Interviewer: The target is the protein component of ribonuclease P from Cellvibrionales, possibly just one domain of it, and the binder is a nanobody.

The target sequence is MPIFSFKKTQRLLNASDYKQVFDHNRVKVANSSLLILAKPADGTSSRLGLVVAKKNIPTAVQRNRIKRVARETFRKAQFNRPLDIVFLARQGADSQSVQKLTGILEKSWAKLDERCKMLYQNA

The starting design is QVQLQESGGGLVQAGGSLRVSCAASGRTNGLFAVAWFRQAPGKEREFLAAMLVLGIPSYGDSVRGRFTISRDYAKNSVDLQLDGLRPEDTAVYYCAASTSVLGYKRPESYQYWGQGTQVTVSS

In silico complex, binder last:
Amino acid sequence: MPIFSFKKTQRLLNASDYKQVFDHNRVKVANSSLLILAKPADGTSSRLGLVVAKKNIPTAVQRNRIKRVARETFRKAQFNRPLDIVFLARQGADSQSVQKLTGILEKSWAKLDERCKMLYQNA
Amino acid sequence: QVQLQESGGGLVQAGGSLRVSCAASGRTNGLFAVAWFRQAPGKEREFLAAMLVLGIPSYGDSVRGRFTISRDYAKNSVDLQLDGLRPEDTAVYYCAASTSVLGYKRPESYQYWGQGTQVTVSS
């Protein structure tokens, strides 16, 4: 059960960090499995916050699986500018295979980057 | 698929307090925001406060620390404590819920609404 490192510089750390994204996001990606919100980061690296609630994803195994796939795909994603991002798993996200969820998330990160470039002009 | 029921409204003298409650039932698993709005006659609905995912509260500018939002897990309700009431606070108070946090301060972002509870503040 390998645990991938998720350094403080790569994650939203507290409620205030999440609220800044909730209040100031201008870009989103949404589908039946997920909601992703983003704003430009203040710092030099992108950061990710995860919302994978027990009420939406009942089993710990599935919650950890979704979190792991989200982190792995985020770490590989190339963003034209640093972003502060919140990922929210919707009810039913646990019905996706790892392979399918990985593909959805890879496309979602690319779409998020494209939309940020169109809206904010520069990385 | 979500029913919201407000309670706790009534008549109170200026300077007094009331607690309004929003009980949620049905398929509440997909909700990311529960908010309180109010509407006085001839005015638009005004954002007061929201309980967002992760238990993050947010307040509208007009309440200036007089109102406090909280969650009662035993009753599955989101409550708003109204302190220091003034005649200008007279309105119908509405509970709303959304499957998104996007635009959570705007009434049009909410899919589910209660019927409202009247709060009347006498001078």

How does it sit?

Designer: All structures here are computed, and each change's effect is inferred from a prediction of the interface rather than measured. Numbering runs sequentially along each chain, not by an antibody scheme.

The binder's CDR2 lays Leu52, Val53, Leu54 and Ile56 across the target's helix residues Ala15, Tyr18, Lys19 and Phe22 and strand residues Val51 and Leu88. In CDR1, Asn29 and Leu31 hydrogen-bond to target Lys55, while Phe32 rests on target Leu35 and Leu88. CDR3, from Thr99 to Tyr104, reaches the target's Phe22, Asp23, Lys28 and Arg90.

Interviewer: The first variant has glutamine in place of Arg27 and aspartate in place of Ser100. The original residues only graze target Gln91 and Leu35, respectively. What happens?

Designer: Predicted binding is essentially unchanged, so the starting design remains the current lead. Asp100 forms a salt bridge with target Lys28, and Gln27 makes no lasting contact. An exposed charge pair may gain little over contact with water.

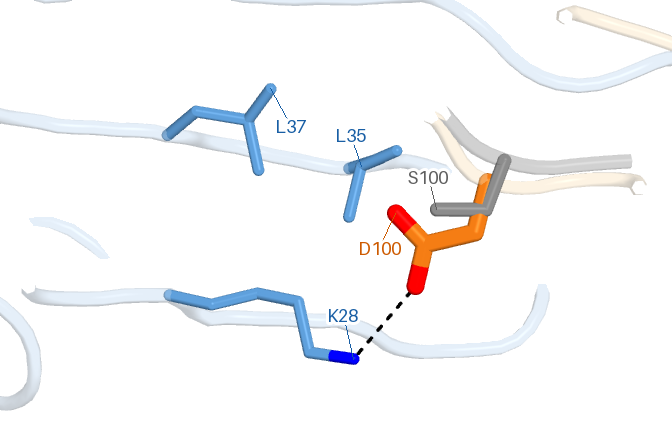
Aspartate in place of Ser100 near target Lys28, Leu35 and Leu37, with the old side chain gray, the new one orange and target residues blue. Each close-up shows one of several predicted models, with close polar atoms joined by dashes; the text follows the consensus of the predictions, so the two can differ.

Interviewer: What about serine in place of Val53, with alanine in place of Ser100? Val53 nestles against target Phe22, Val51 and Leu88.

Designer: Predicted binding is greatly reduced, and the binder has no reliable placement. A small polar serine probably suits that greasy patch poorly, though either substitution could be responsible.

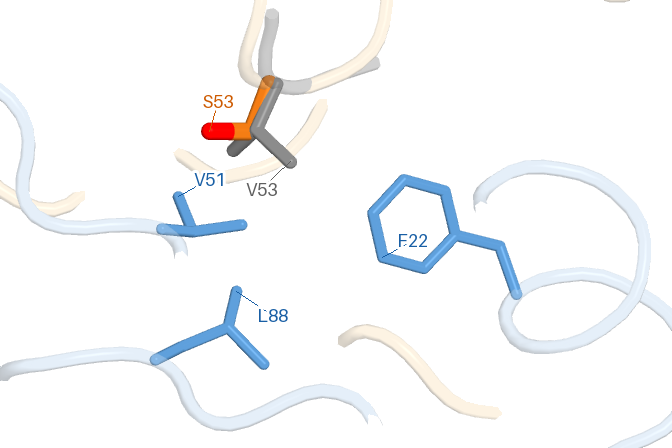
Serine in place of Val53, with target Phe22, Val51 and Leu88.

Interviewer: And alanine in place of Ser100 alone, where the serine just brushes target Leu35?

Designer: That is enough to reduce predicted binding sharply. Ala100 makes no steady contact, and the binder's Phe32 leaves target Leu35 and Leu88 for Phe22, which binder Leu52 no longer touches. Binder Ser58 meets target Lys19, and binder Lys105 comes near that like charge. Since aspartate is tolerated, a polar group at 100 may help hold the loop's shape.

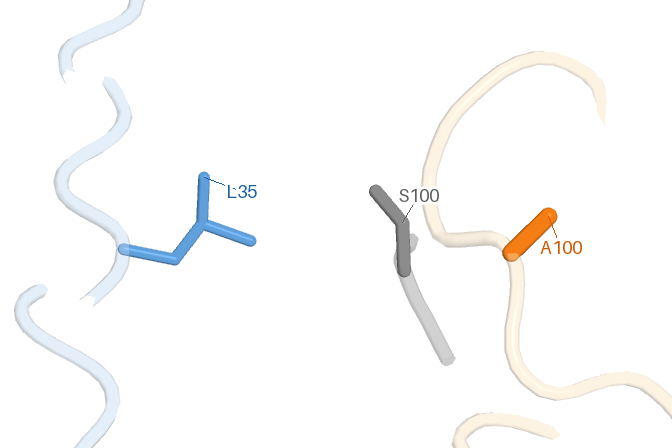
Alanine in place of Ser100, beside target Leu35.

Interviewer: Ile56 lies against the target's Ala15, Tyr18 and Lys19. How does methionine in place of Ile56 fare?

Designer: Predicted binding is much reduced. Met56 keeps those partners and adds target Phe22, so the contacts don't explain the loss. Perhaps isoleucine's stiffer, branched shape fits the helix better.

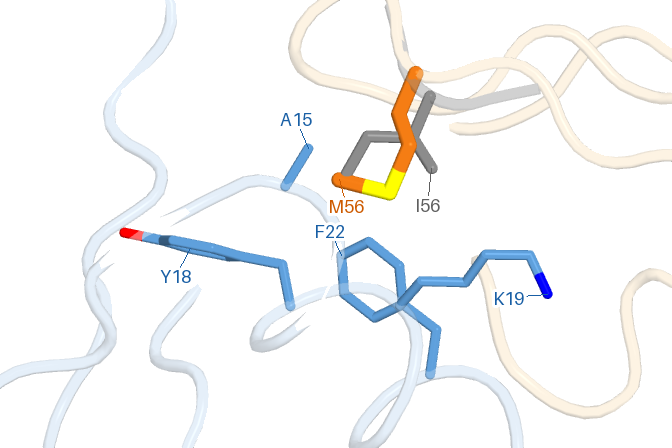
Methionine in place of Ile56, with target Ala15, Tyr18, Lys19 and Phe22.

Interviewer: Next is isoleucine in place of Leu102, which leans on target Lys28, together with alanine in place of Ser100, by target Leu35.

Designer: The pair reduces predicted binding heavily. Ile102 still meets Lys28, while Ala100 has no stable partner. Binder Phe32 shifts as before, and binder Val101 trades target Phe22 for Leu37. The alanine alone does similar damage, so we learn little about isoleucine.

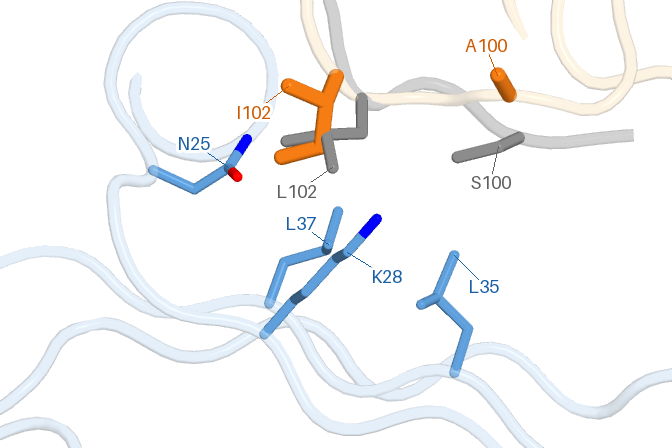
Isoleucine in place of Leu102 and alanine in place of Ser100, with target Asn25, Lys28, Leu35 and Leu37.

Interviewer: Consider arginine in place of Ser58 and valine in place of Thr99. Ser58 skims target Lys19, and Thr99's backbone hydrogen-bonds to target Arg90.

Designer: Predicted binding is strongly reduced, with no dependable pose. Arginine might be repelled by Lys19, or valine might miss threonine's hydroxyl, but the effects can't be separated.

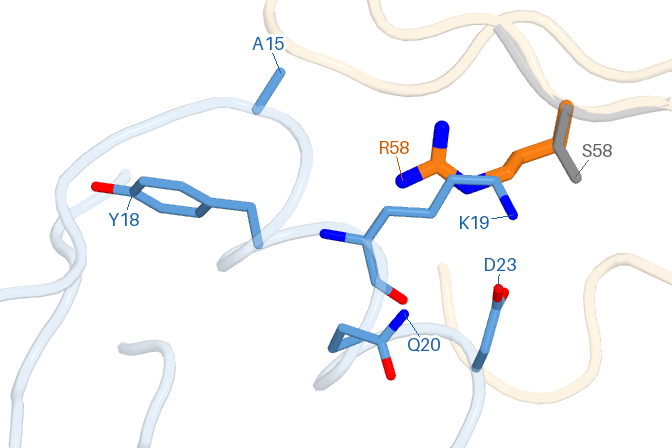
Arginine in place of Ser58, overlaid on the earlier design's pose, near target Tyr18, Lys19 and Asp23.

Interviewer: What of tyrosine in place of Thr99, by target Arg90, and phenylalanine in place of Val101, which touches target Phe22?

Designer: They leave predicted binding far lower and the binder's position uncertain. Adding large rings so close together may crowd CDR3 against the target.

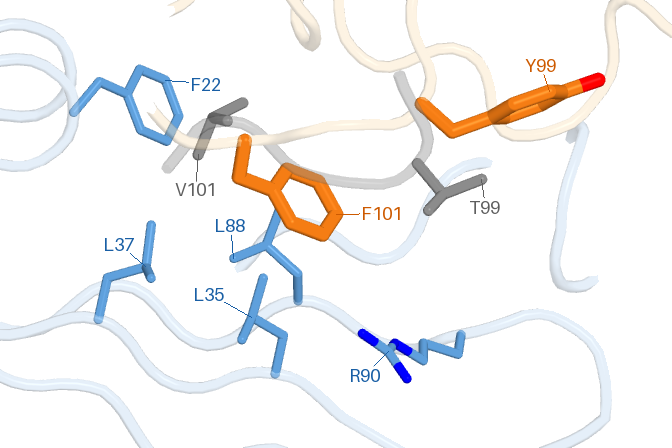
Tyrosine in place of Thr99 and phenylalanine in place of Val101, with target Phe22, Leu35, Leu37, Leu88 and Arg90.

Interviewer: Then comes phenylalanine in place of Pro57, with leucine in place of Tyr104. Pro57 lightly touches target Lys19. Tyr104 sits against target Phe22 and Asp23, hydrogen-bonding to the aspartate.

Designer: There is a large reduction in predicted binding, and no trustworthy pose emerges. Leucine cannot make that side-chain hydrogen bond, and losing proline may loosen CDR2. Either could contribute.

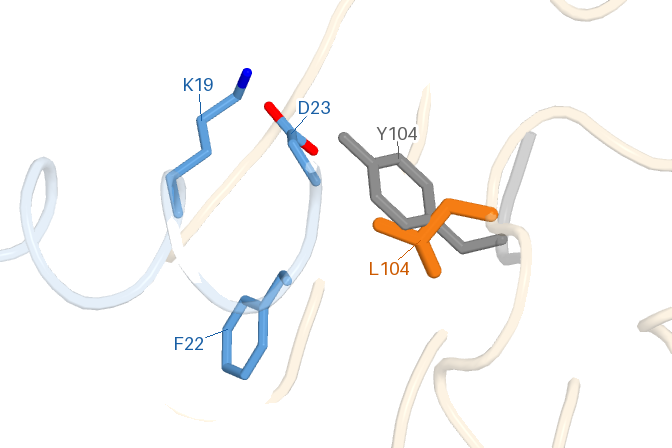
Leucine in place of Tyr104, overlaid on the earlier design's pose, with target Lys19, Phe22 and Asp23.

Interviewer: Gly30 grazes target Asn56 and Gln91, as Ser58 does target Lys19. What does serine in place of Gly30 do alongside aspartate in place of Ser58?

Designer: Predicted binding is severely reduced, and the binder finds no settled position. Aspartate might seem a natural partner for Lys19, and such faint original contacts offer no explanation for the loss.

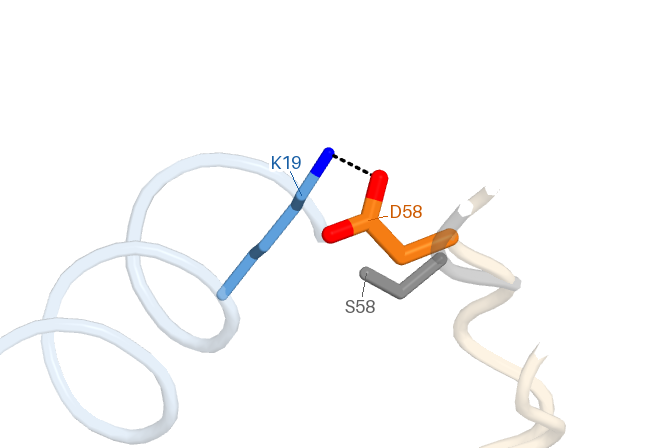
Aspartate in place of Ser58, near target Lys19.

Interviewer: How about glutamate in place of Asn29 and aspartate in place of Gly30? Asn29 lies against target Lys55 and hydrogen-bonds to its backbone, with Gly30 near target Asn56 and Gln91.

Designer: Predicted binding is reduced by a wide margin, leaving the pose unresolved. Despite the nearby lysine, neighbouring acids may repel each other, and glutamate lacks asparagine's hydrogen-bond donor.

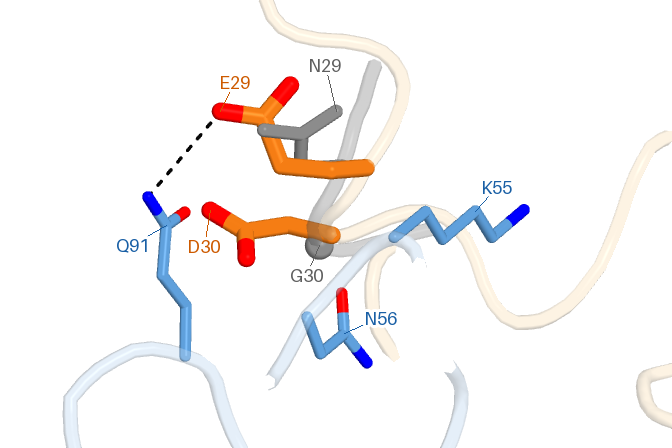
Glutamate in place of Asn29 and aspartate in place of Gly30, with target Lys55, Asn56 and Gln91.

Interviewer: Another variant puts glutamate in place of Gly30 and aspartate in place of Thr99, whose backbone bonds to target Arg90.

Designer: It greatly reduces predicted binding. Glu30 only brushes target Gln91, and Asp99 has no steady contact, so the bond to Arg90 is gone. The acids may disturb the loops' positioning without finding a charged partner.

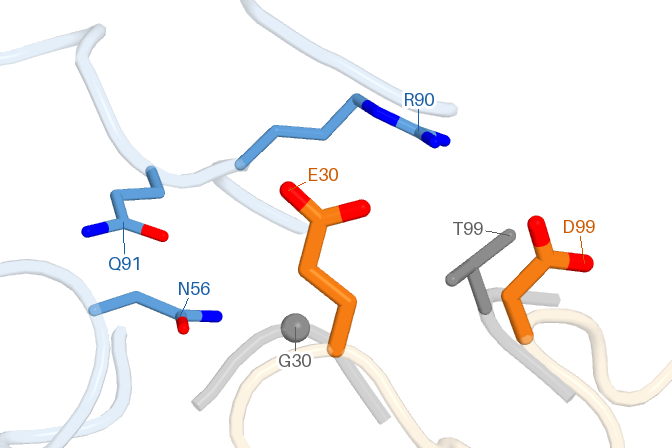
Glutamate in place of Gly30 and aspartate in place of Thr99, with target Asn56, Arg90 and Gln91.

Interviewer: Leu54 covers target Tyr18 and Val51, and Tyr104 meets target Phe22 and Asp23. What follows from proline in place of Leu54 and alanine in place of Tyr104?

Designer: Predicted binding is much reduced, without a credible pose. Both substitutions shrink side chains that contact the target helix, probably removing useful packing.

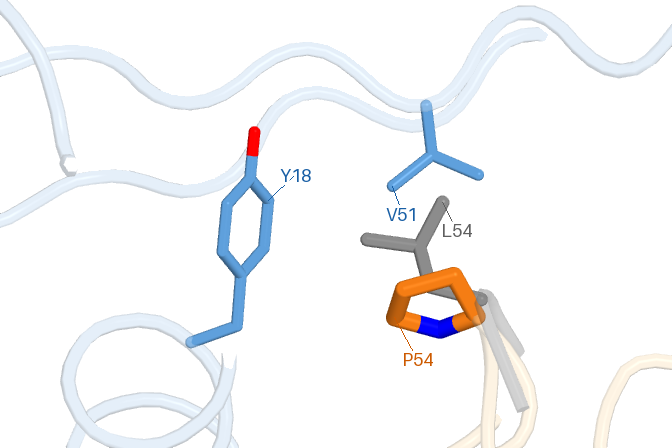
Proline in place of Leu54, overlaid on the earlier design's pose, with target Tyr18 and Val51.

Interviewer: And aspartate in place of Leu102, against target Lys28, with phenylalanine in place of Tyr104, the partner of target Asp23?

Designer: Predicted binding falls steeply, and the placement is unreliable. Phenylalanine lacks the hydroxyl for bonding to Asp23, while aspartate would pack poorly against the hydrocarbon stem of Lys28. Both are plausible causes.

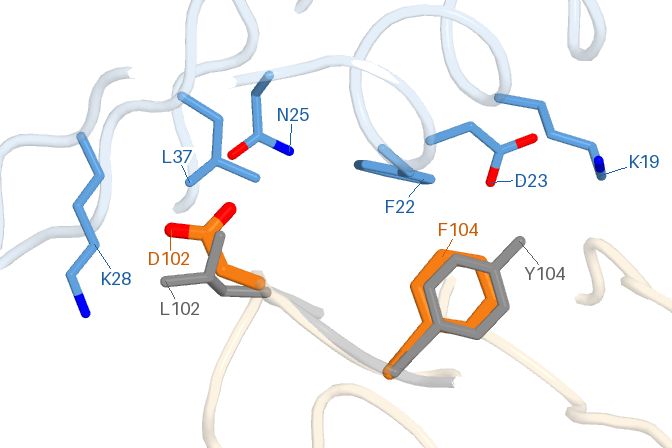
Aspartate in place of Leu102 and phenylalanine in place of Tyr104, overlaid on the earlier design's pose, with target Phe22, Asp23, Lys28 and Leu37.

Interviewer: What about valine in place of Leu102 alone, at that same contact with target Lys28?

Designer: Predicted binding is improved, and this variant becomes the current lead. Val102 keeps Lys28 and also meets target Leu37. A shorter nonpolar side chain may let the loop settle closer to the strands.

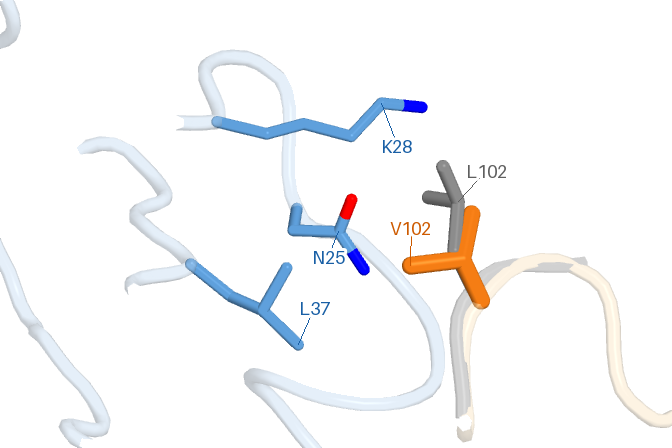
Valine in place of Leu102, with target Asn25, Lys28 and Leu37.

Interviewer: On that background comes proline in place of Val53, with asparagine in place of Gly55. Val53 now touches target Phe22 and Val51, while Gly55 has no regular partner.

Designer: Together they improve predicted binding, and both join the current lead. Pro53 contacts Phe22, Val51 and also target Leu88, while Asn55 makes no steady contact. Proline may fill the patch and stiffen CDR2, but asparagine could also help by favoring a turn.

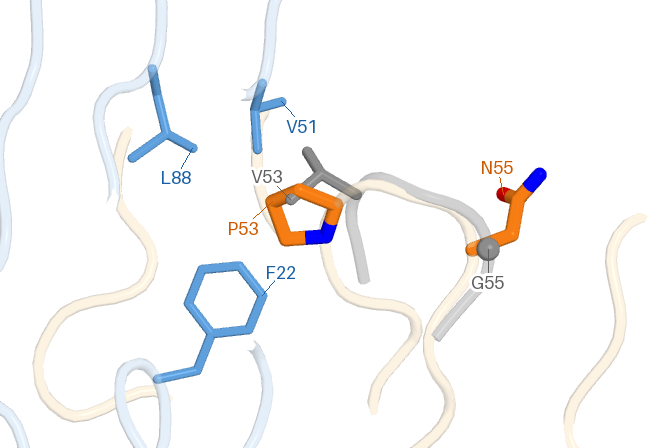
Proline in place of Val53 and asparagine in place of Gly55, with target Phe22, Val51 and Leu88.

Interviewer: Now take leucine in place of Ile56 and glycine in place of Lys105. Here Ile56 rests on target Ala15 and Lys19, and Lys105 skims target Asp23.

Designer: Predicted binding is reduced, so neither is kept. Leu56 retains Ala15 but exchanges Lys19 for target Phe22, Gly105 has no lasting contact, and binder Val102 loses target Lys28. Like methionine, leucine may fit the helix less well, though glycine could also loosen CDR3.

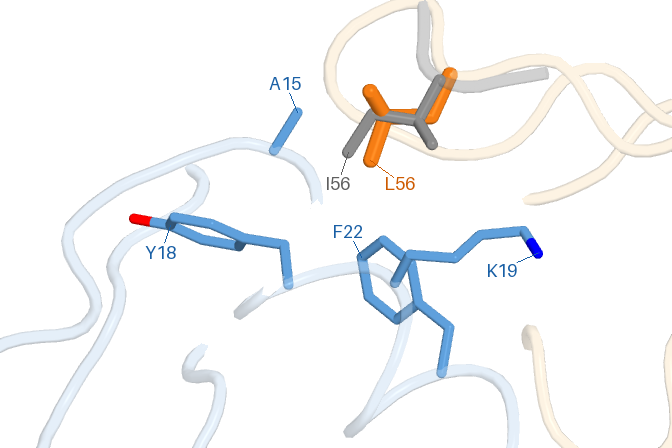
Leucine in place of Ile56, with target Ala15, Tyr18, Lys19 and Phe22.

Interviewer: What about serine in place of Gly30 and arginine in place of Thr99? Gly30 still grazes target Asn56 and Gln91, and Thr99's backbone bonds to target Arg90.

Designer: This pair improves predicted binding and is carried into the current lead. Ser30 keeps the same light touches and Arg99 the same backbone bond, so the contacts don't reveal why, or which substitution helps. The result does suggest that Asp58 was the problem in the earlier Ser30 variant, although the background differs.

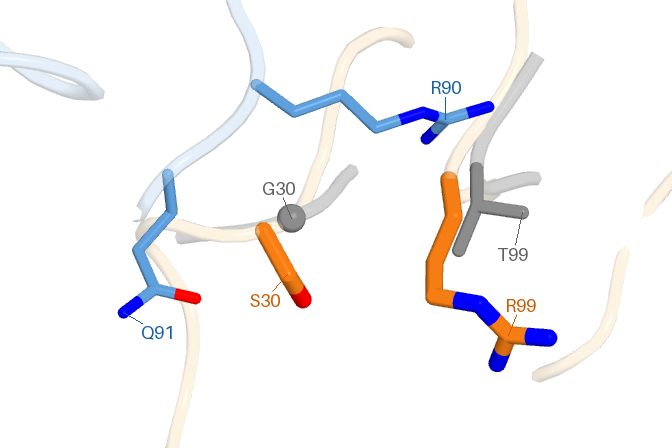
Serine in place of Gly30 and arginine in place of Thr99, with target Arg90 and Gln91.

Interviewer: Which design is best overall?

Designer: That last variant, carrying Ser30, Pro53, Asn55, Arg99 and Val102. Its predicted binding is greatly improved over the start, and its interface is modelled with confidence.

Its sequence is QVQLQESGGGLVQAGGSLRVSCAASGRTNSLFAVAWFRQAPGKEREFLAAMLPLNIPSYGDSVRGRFTISRDYAKNSVDLQLDGLRPEDTAVYYCAASRSVVGYKRPESYQYWGQGTQVTVSS

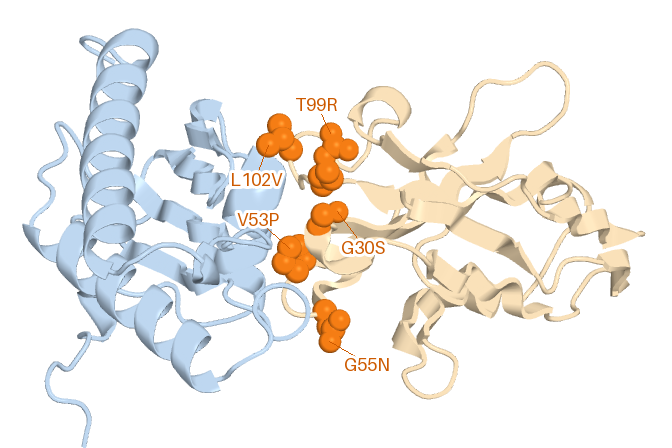
The whole final complex, with the target pale blue, the binder pale orange and side chains that differ from the start as orange spheres.

Interviewer: So what does this target want from a binder?

Designer: The predictions favor nonpolar packing around the target's Phe22, supplied by the binder's Leu52, Pro53 and Val101, with Tyr104 also hydrogen-bonding to target Asp23. The binder's Leu54 and Ile56 cover the helix around target Tyr18, Phe32 covers target Leu35 and Leu88, and compact Val102 suits target Lys28. At the edge, binder positions 29, 31 and 99 make backbone hydrogen bonds with the target's Asn56, Lys55 and Arg90, respectively.

The clearest things to avoid are alanine at binder position 100, where a small polar residue seems preferable, and methionine at 56. Paired substitutions also caution, less firmly, against replacing Tyr104, putting serine at 53, adding bulky rings at 99 and 101, or placing a charge at 58. Although this target surface is rich in lysine and arginine, no variant with an added acid improves predicted binding, so the predictions favor a close fit over simply matching charges.